# Shaping a nanobody against a VapC family toxin

The target is a VapC family toxin from a type II toxin-antitoxin system of an Acidobacteriota bacterium.

Target sequence: MSKPTSVLDSSAILAVLNAENGATNVEPLLSRSIVSSVNVAEVLTKLVERNISLKNALENFLKLGLKIVEFDVNQAAKVAELRPVTKHLGLSLGDRSCLSLAISENITAVTADKIWSSLNLCKVKVIR

Starting nanobody: QVQLVESGGGSVQAGGSLRLSCAASGYTSSIRVMGWFRQAPGKEREGVAALYTSSGKTYYADSVKGRFTVSLDNAKNTVYLQMNSLKPEDTALYYCAAGVLGLRRRFDAEWYNYWGQGTQVTVSA

The predicted pose of the binder on its target:
């Protein structure tokens, strides 16, 4: 319904879930933010690695109220296209999934990773 | 897979003190925040105190700040709520709760994964 204003990277979401430095910059964005299902997988994986049951991890994640965008083949192609221009920064598949979605929607990518600020691909908000 | 058992409730006159205990068992290493909530008859459940297990930081509702102290004994996996200068409006069923995520929504009951059965505190004038 409302146009989203932001795409959240895994690090921004984890900052909220763990009350890390920068969480207060992300929390007001949650109701108007989207996230790629690739980044959802990353977040849930990190929670499980910390001995949180998948049931609890998923239940708590869904309470954030983010709109989850399913990762499809069109997005996969865009993610691959980003590799040459992001290679020097070492951005992961998940990072490029977040960025490709932000570019496609013409909205801000939100991250805790300062290295994203050197990109000229889309608007980037670094939360800490 | 985490069980919480409260104890220490009872009746006390205004100005008195009580200490509540909440013993945690099971997979307690997953707990990131411990909270105390209370519910008075006819009112919504409200958060009163919270303790983050990693940092040790504590937070209090304005209505209890300066009178209540939350603490954790890691060796016993027990969290305490020391309640001083009690008032009749503190009368409520008190619940211990544990959350597996340490987010800043510490007084939002829906973010807690495990709950005790509650212990009654009654403060008479």
């Amino acid at each position: 319904m409302s146009k989203p204003t932001s795409v959240l990277d895994s690090s921004a979401i984890l900052a909220v879930l763990n009350a890390e430095n920068g969480a207060t910059n992300v929390e007001p964005l949650l109701s108007r933010s989207i996230v790629s299902s690739v980044n959802v997988a990353e977040v849930l994986t990190k929670l499980v690695e910390r001995n949180i049951s998948l049931k609890n991890a998923l239940e708590n994640f869904l309470k954030l109220g983010l709109k989850i965008v399913e990762f499809d083949v069109n997005q996969a192609a865009k993610v691959a296209e980003l590799r040459p221009v992001t290679k020097h920064l070492g951005l992961s598949l998940g990072d490029r999934s977040c960025l490709s979605l932000a570019i496609s929607e013409n909205i801000t990518a939100v991250t805790a990773d300062k290295i994203w600020s050197s990109l000229n691909l889309c608007k980037v908000k670094v939360i800490r | 897979q985490v069980q919480l058992v409260e104890s220490g409730g009872g009746s006390v006159q205004a100005g008195g003190s009580l200490r509540l205990s909440c013993a945690a068992s099971g997979y307690t290493s997953s707990i990131r925040v411990m909270g105390w909530f209370r519910q008075a008859p006819g009112k919504e459940r409200e958060g009163v105190a919270a303790l983050y297990t990693s940092s040790g930081k504590t937070y209090y509702a304005d209505s209890v700040k300066g009178r209540f102290t939350v603490s954790l004994d890691n060796a016993k996996n027990t969290v305490y709520l020391q309640m001083n200068s009690l008032k009749p409006e503190d009368t409520a069923l008190y619940y211990c709760a544990a959350g597996v995520l340490g987010l800043r929504r510490r007084f939002d009951a829906e973010w807690y994964n495990y709950w005790g059965q509650g212990t009654q505190v009654t403060v008479s004038a």

Residues are numbered sequentially along each chain, not by an antibody scheme. All structures and binding effects here are computed rather than measured.

The site spans two mostly helical stretches of the target, Val16 to Leu30 and Arg50 to Leu64. It mixes hydrophobic residues such as Leu17 and Ile52 with polar ones such as Asn56 and Asn60. The starting nanobody engages it mainly through its CDR3 loop. Each round makes substitutions in the reference, the best nanobody so far, and is judged against it.

## CDR1 and the target's Arg50 to Asn56 stretch

Round 1: What does Arg32Gln + Leu103Lys do? Arg32 in CDR1 sits near the like-charged target Arg50, while Leu103 in CDR3 rests against target Leu17 and shares a backbone hydrogen bond with it.

Result: Predicted binding is weaker, and no reliable bound arrangement emerges. A charge beside hydrophobic Leu17 may be costly, but either substitution could be responsible.

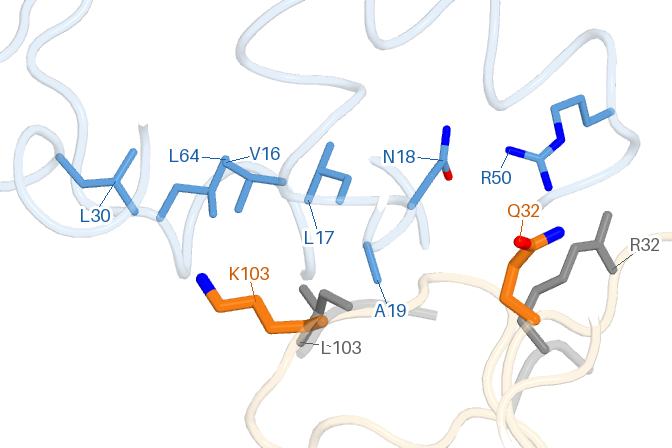
Arg32Gln + Leu103Lys near target Arg50 and Leu17, with old side chains gray, new ones orange and target residues blue. The close-ups each come from a single predicted structure, whose polar contacts are dashed; a bond that most other predictions lack is treated as absent in the text.

Round 2: How does Ser30Glu fare? This CDR1 serine only grazes target Asn51.

Result: It is expected to enhance affinity greatly and joins the reference. Glu30 hydrogen-bonds to target Asn56 and Ser53, including the latter's backbone, and binder Tyr27 gains a bond to the target Asn51 backbone. The longer side chain probably reaches donors that serine cannot.

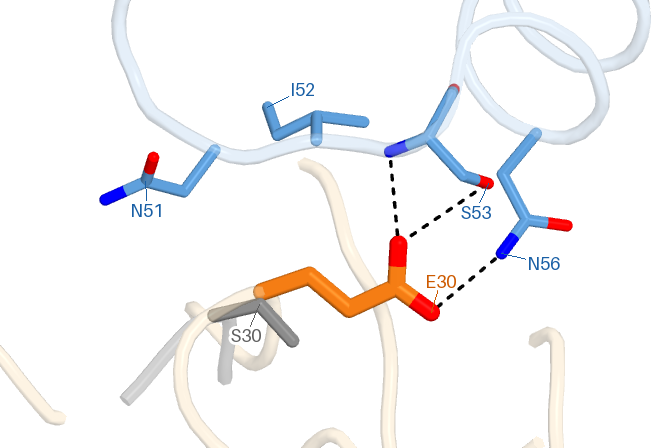
Ser30Glu beside target Asn51, Ser53 and Asn56.

## CDR3 around target Leu17

Round 3: What about Gly102Ser + Asn113Met in CDR3? Gly102 brushes target Leu17, Asn18 and Ala19, and Asn113 hydrogen-bonds to target Asn60.

Result: Predicted binding is reduced. Ser102 adds little contact, and methionine's side chain cannot keep the Asn60 bond. Binder Leu103 also loses its backbone bond, and binder Arg105 its salt bridge to target Glu27. Any of these losses could contribute.

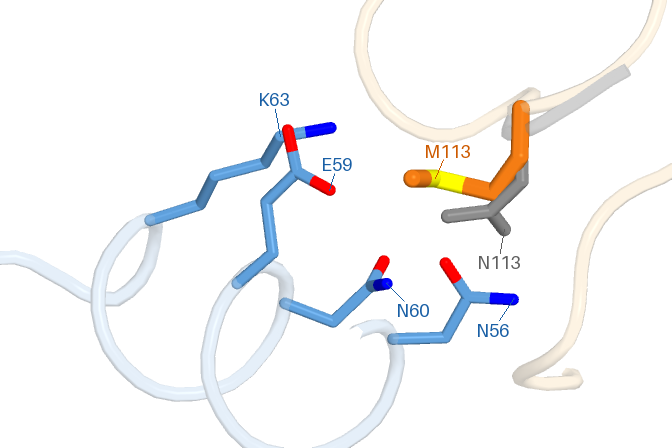
Asn113Met among target Asn56, Glu59, Asn60 and Lys63.

Round 4: What follows from Ser29Pro + Leu103Phe? Ser29 in CDR1 skims target Asn51, and Leu103 lies against target Leu17.

Result: The pair is predicted to be highly damaging. Phe103 reaches target Val16 and Leu64, but Pro29 makes no lasting contact, binder Tyr27 and Glu30 each lose a hydrogen bond, and the Arg105 salt bridge disappears. Proline may distort CDR1, or the aromatic ring may shift the fit.

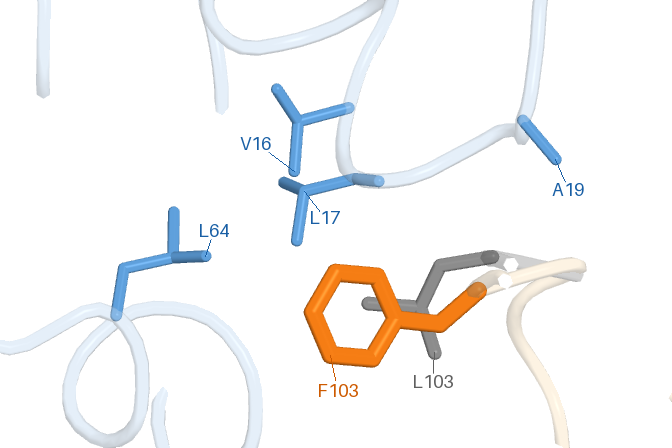
Leu103Phe near target Val16, Leu17 and Leu64.

Round 5: How does Gly102Trp + Tyr114Arg compare? Gly102 lightly touches target Leu17 to Ala19, while Tyr114 in CDR3 hydrogen-bonds to target Asn56.

Result: Predicted binding is much weaker. Trp102 forms a backbone bond with target Ala19, but Arg114 finds no stable partner, and binder residues 101, 103 and 104 lose contacts. Crowding and the missing tyrosine bond are both plausible causes.

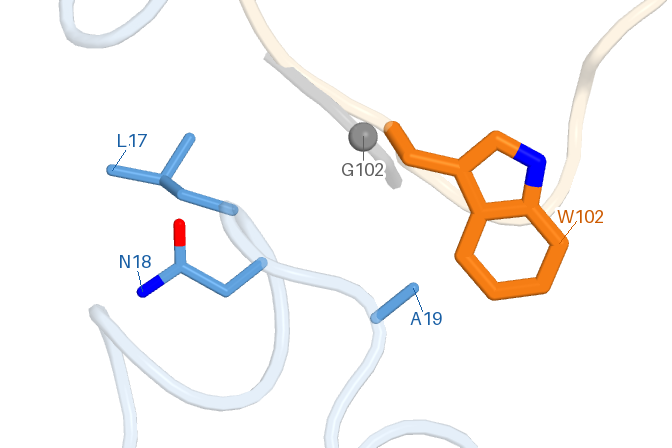
Gly102Trp beside target Leu17, Asn18 and Ala19.

Round 6: What does Leu101Val + Leu103Ile change? Leu101 contacts target Leu17, Leu47 and Asn60, and Leu103 also leans on Leu17.

Result: Predicted binding is improved, and both substitutions are carried forward. Val101 gives up Leu47, while Ile103 meets target Val16 and keeps the backbone bond to Leu17. Binder Trp111 now reaches Leu17 too. These beta-branched side chains may settle together better, outweighing the loss of the Arg105 salt bridge.

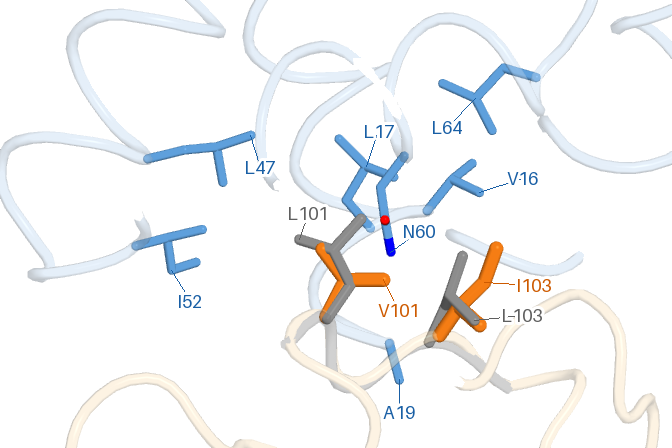
Leu101Val + Leu103Ile near target Val16, Leu17, Leu47 and Asn60.

Round 7: What about Gly102Ala + Asp108Leu? Gly102 now shares a backbone bond with target Leu17, whereas Asp108 in CDR3 has no consistent contact.

Result: Predicted binding is essentially unchanged, so the reference stays. Ala102 keeps the bond and touches target Asn18, but binder Ile103 loses its backbone bond, perhaps an even trade. Leu108 remains unengaged.

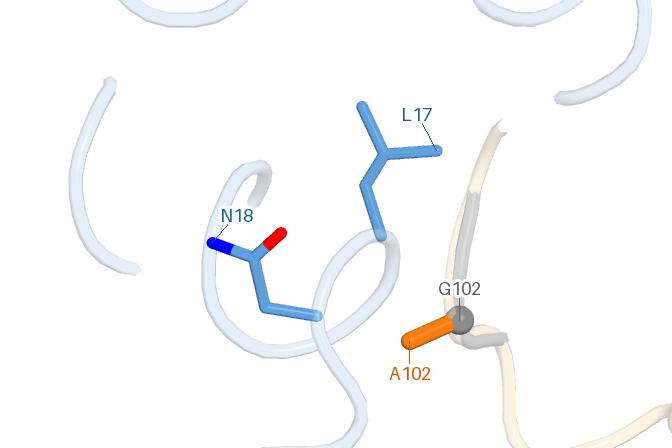
Gly102Ala beside target Leu17 and Asn18.

## CDR3 from target Ala19 across to Lys63

Round 8: What does Glu110Ser do? This CDR3 glutamate hydrogen-bonds through its backbone to target Lys63.

Result: It is predicted to be tolerated, with no clear gain, and is not kept. Serine makes the same bond, which suggests that the side chain matters little.

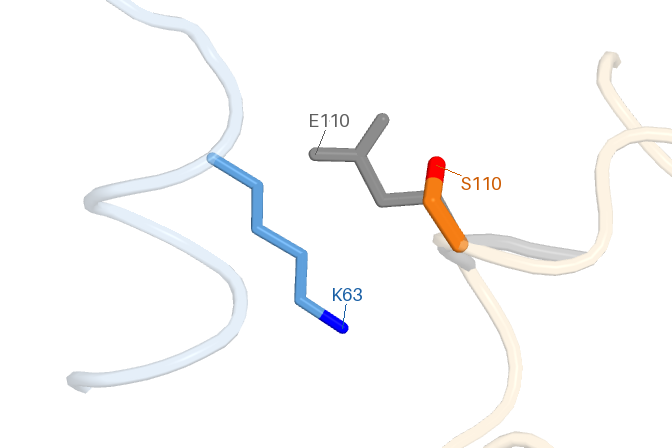
Glu110Ser next to target Lys63.

Round 9: How does Ser29Lys + Asn113His fare? Ser29 grazes target Asn51, and Asn113 bonds to target Asn60.

Result: The pair is expected to reduce affinity sharply. His113 still bonds to Asn60 and Lys29 gives up only a faint touch, so the contacts do not explain the drop.

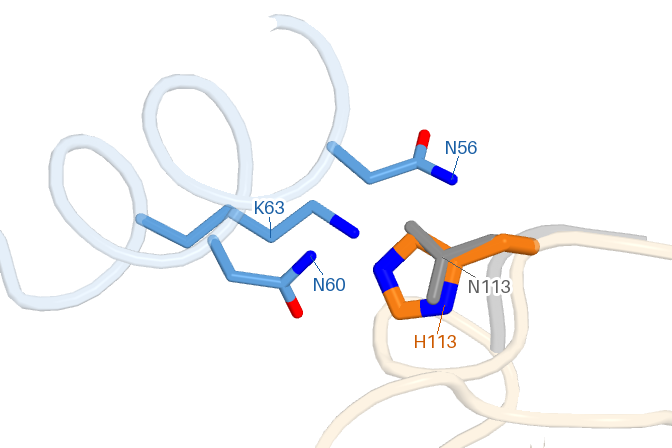
Asn113His near target Asn56, Asn60 and Lys63.

Round 10: What happens with Gly102Ile alone? The glycine's backbone pairs with that of target Leu17.

Result: Predicted binding is weaker. Ile102 keeps that bond, adds one to target Ala19 and presses against target Asn18 and Ala19. Binder Ile103 loses its backbone bond, but it does so in round 7 too, so the branched bulk may be the real cost.

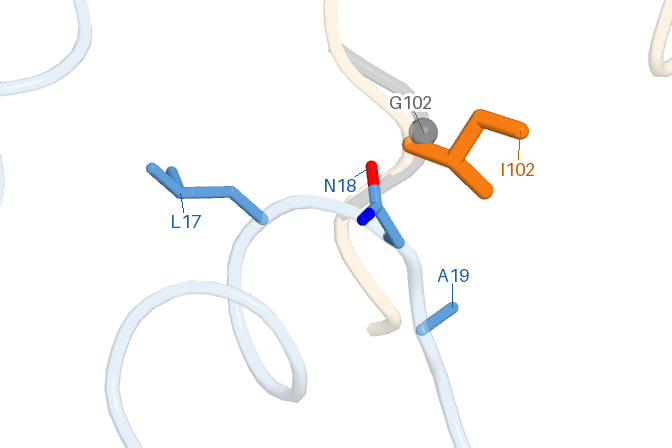
Gly102Ile beside target Leu17, Asn18 and Ala19.

Round 11: What follows from Gly99Met + Glu110Ser? Gly99, early in CDR3, has no regular contact, and the Glu110 backbone bonds to target Lys63.

Result: The pair is predicted to be advantageous and enters the reference. Met99 only brushes target Asn60, and Ser110 keeps the Lys63 bond. Binder Trp111 gains a backbone bond to Asn60, Asn113 settles against target Asn56, and Ile103 replaces Val101 against target Leu17. Since Glu110Ser alone is neutral, Met99 probably contributes, perhaps by shaping the loop.

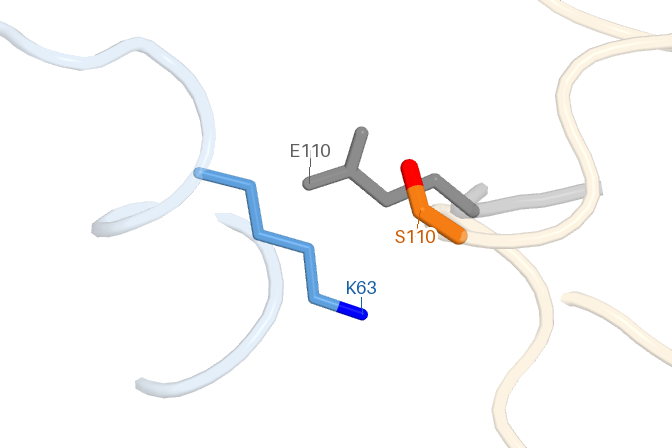
Glu110Ser beside target Lys63.

## CDR1 and CDR3 across the site

Round 12: What does the reversal Glu30Ser do? Glu30 hydrogen-bonds to target Ser53 and Asn56.

Result: Predicted binding is reduced. Serine merely skims target Arg50 to Ile52, and binder Tyr27 and Arg32 lose their bonds to the target backbone. Glu30 appears to hold its neighbours in place.

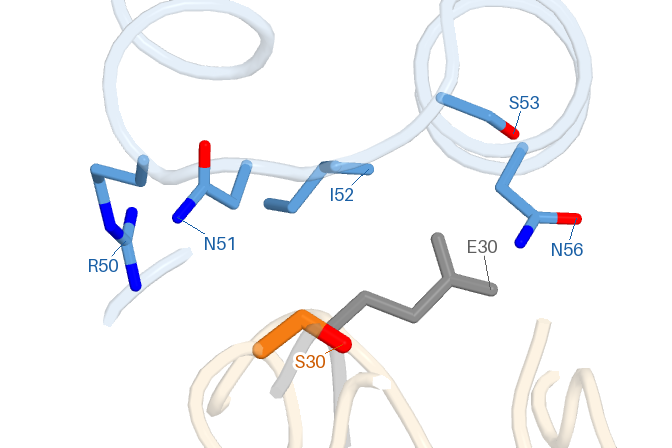
Glu30Ser near target Arg50 to Ser53 and Asn56.

Round 13: How does Arg32Pro compare? Arg32 now bonds to the target Arg50 backbone and lies against target Ile52.

Result: It is predicted to be damaging. Pro32 makes no lasting contact, and binder Tyr27 and Glu30 lose their bonds to target Asn51 and Ser53. Proline lacks arginine's reach and donors, and may also bend CDR1.

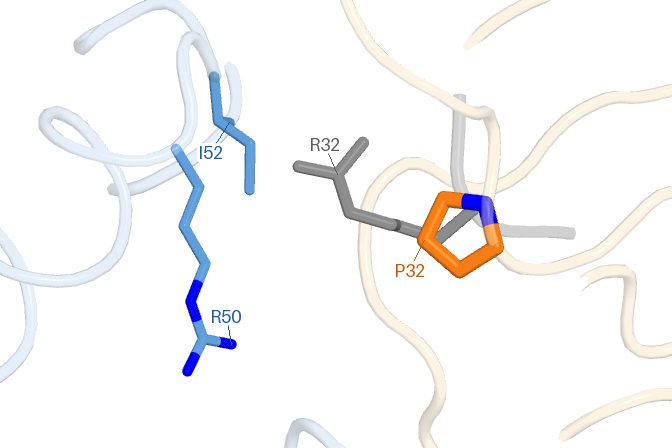
Arg32Pro beside target Arg50 and Ile52.

Round 14: What about Gly102Pro? Gly102 still shares its backbone bond with target Leu17.

Result: Predicted binding is about unchanged, and the reference stands. Proline loses that bond but rests on target Asn18, which may compensate. Binder Arg32 and Arg104 slip off target Ile52 and Thr24, respectively.

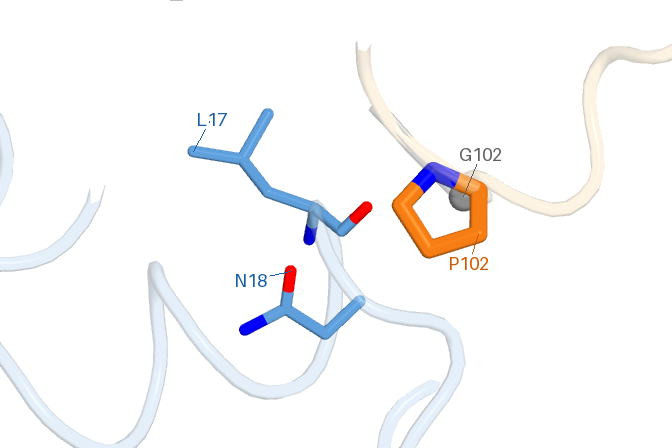
Gly102Pro beside target Leu17 and Asn18.

Round 15: What does Trp111Tyr + Asn113Asp change? Trp111 spans target Leu17, Asn60, Lys63 and Leu64, while Asn113 touches target Asn56 and bonds to Asn60.

Result: Predicted binding is far weaker. Tyr111 retains only Lys63, Asp113 keeps only the Asn60 bond, and binder Glu30 and Arg32 lose contacts. The smaller ring probably covers the patch poorly, though the new charge may also hurt.

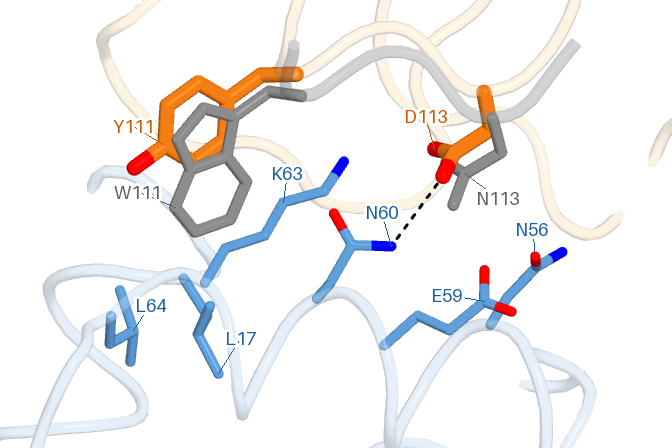
Trp111Tyr + Asn113Asp among target Leu17, Asn56, Asn60, Lys63 and Leu64.

Round 16: How does Tyr27His fare? This CDR1 tyrosine leans on target Asn51 and hydrogen-bonds to its backbone.

Result: It is predicted to be tolerated, without a clear gain, and is not kept. Histidine loses the packing but preserves the bond, suggesting that the packing adds little.

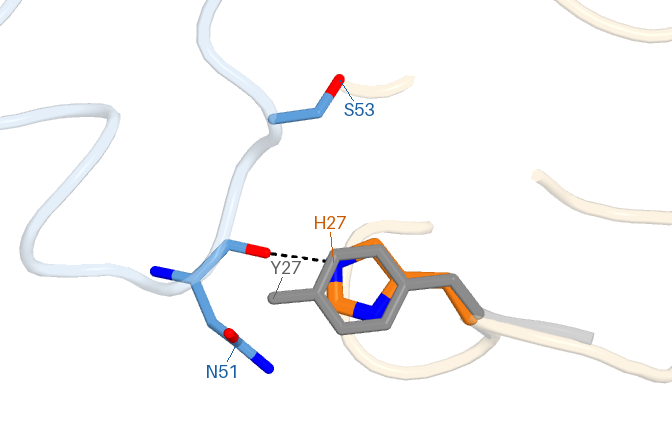
Tyr27His near target Asn51 and Ser53.

## The whole interface

The best design is the reference from round 11, carrying Ser30Glu + Gly99Met + Leu101Val + Leu103Ile + Glu110Ser. Its predicted binding is far stronger than the starting nanobody's, and its interface is modelled with confidence.

Final sequence: QVQLVESGGGSVQAGGSLRLSCAASGYTSEIRVMGWFRQAPGKEREGVAALYTSSGKTYYADSVKGRFTVSLDNAKNTVYLQMNSLKPEDTALYYCAAMVVGIRRRFDASWYNYWGQGTQVTVSA

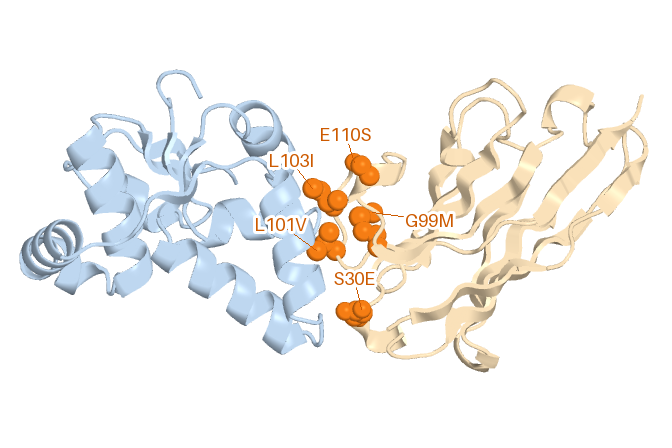
The final complex, with the target pale blue, the binder pale orange and side chains that differ from the start as orange spheres.

The predictions favor a binder with a polar CDR1. Glutamate at 30 has the clearest support, bonding to target Ser53 and Asn56. It is flanked by arginine at 32 and a hydrogen-bonding ring, tyrosine or histidine, at 27.

In CDR3 they favor compact hydrophobic residues at 101 and 103, with Met99 nearby and a broad tryptophan at 111, together covering target Val16, Leu17, Asn60 and Leu64. Binder Asn113 and Tyr114 supply hydrogen bonds to target Asn60 and Asn56, while position 110 accepts glutamate or serine.

They disfavor proline at 32 and bulk at 102, where glycine, alanine and proline all fit. Designs with lysine or phenylalanine at 103, or with replacements at 29, 111, 113 or 114, also fare worse, although that evidence comes only from paired substitutions.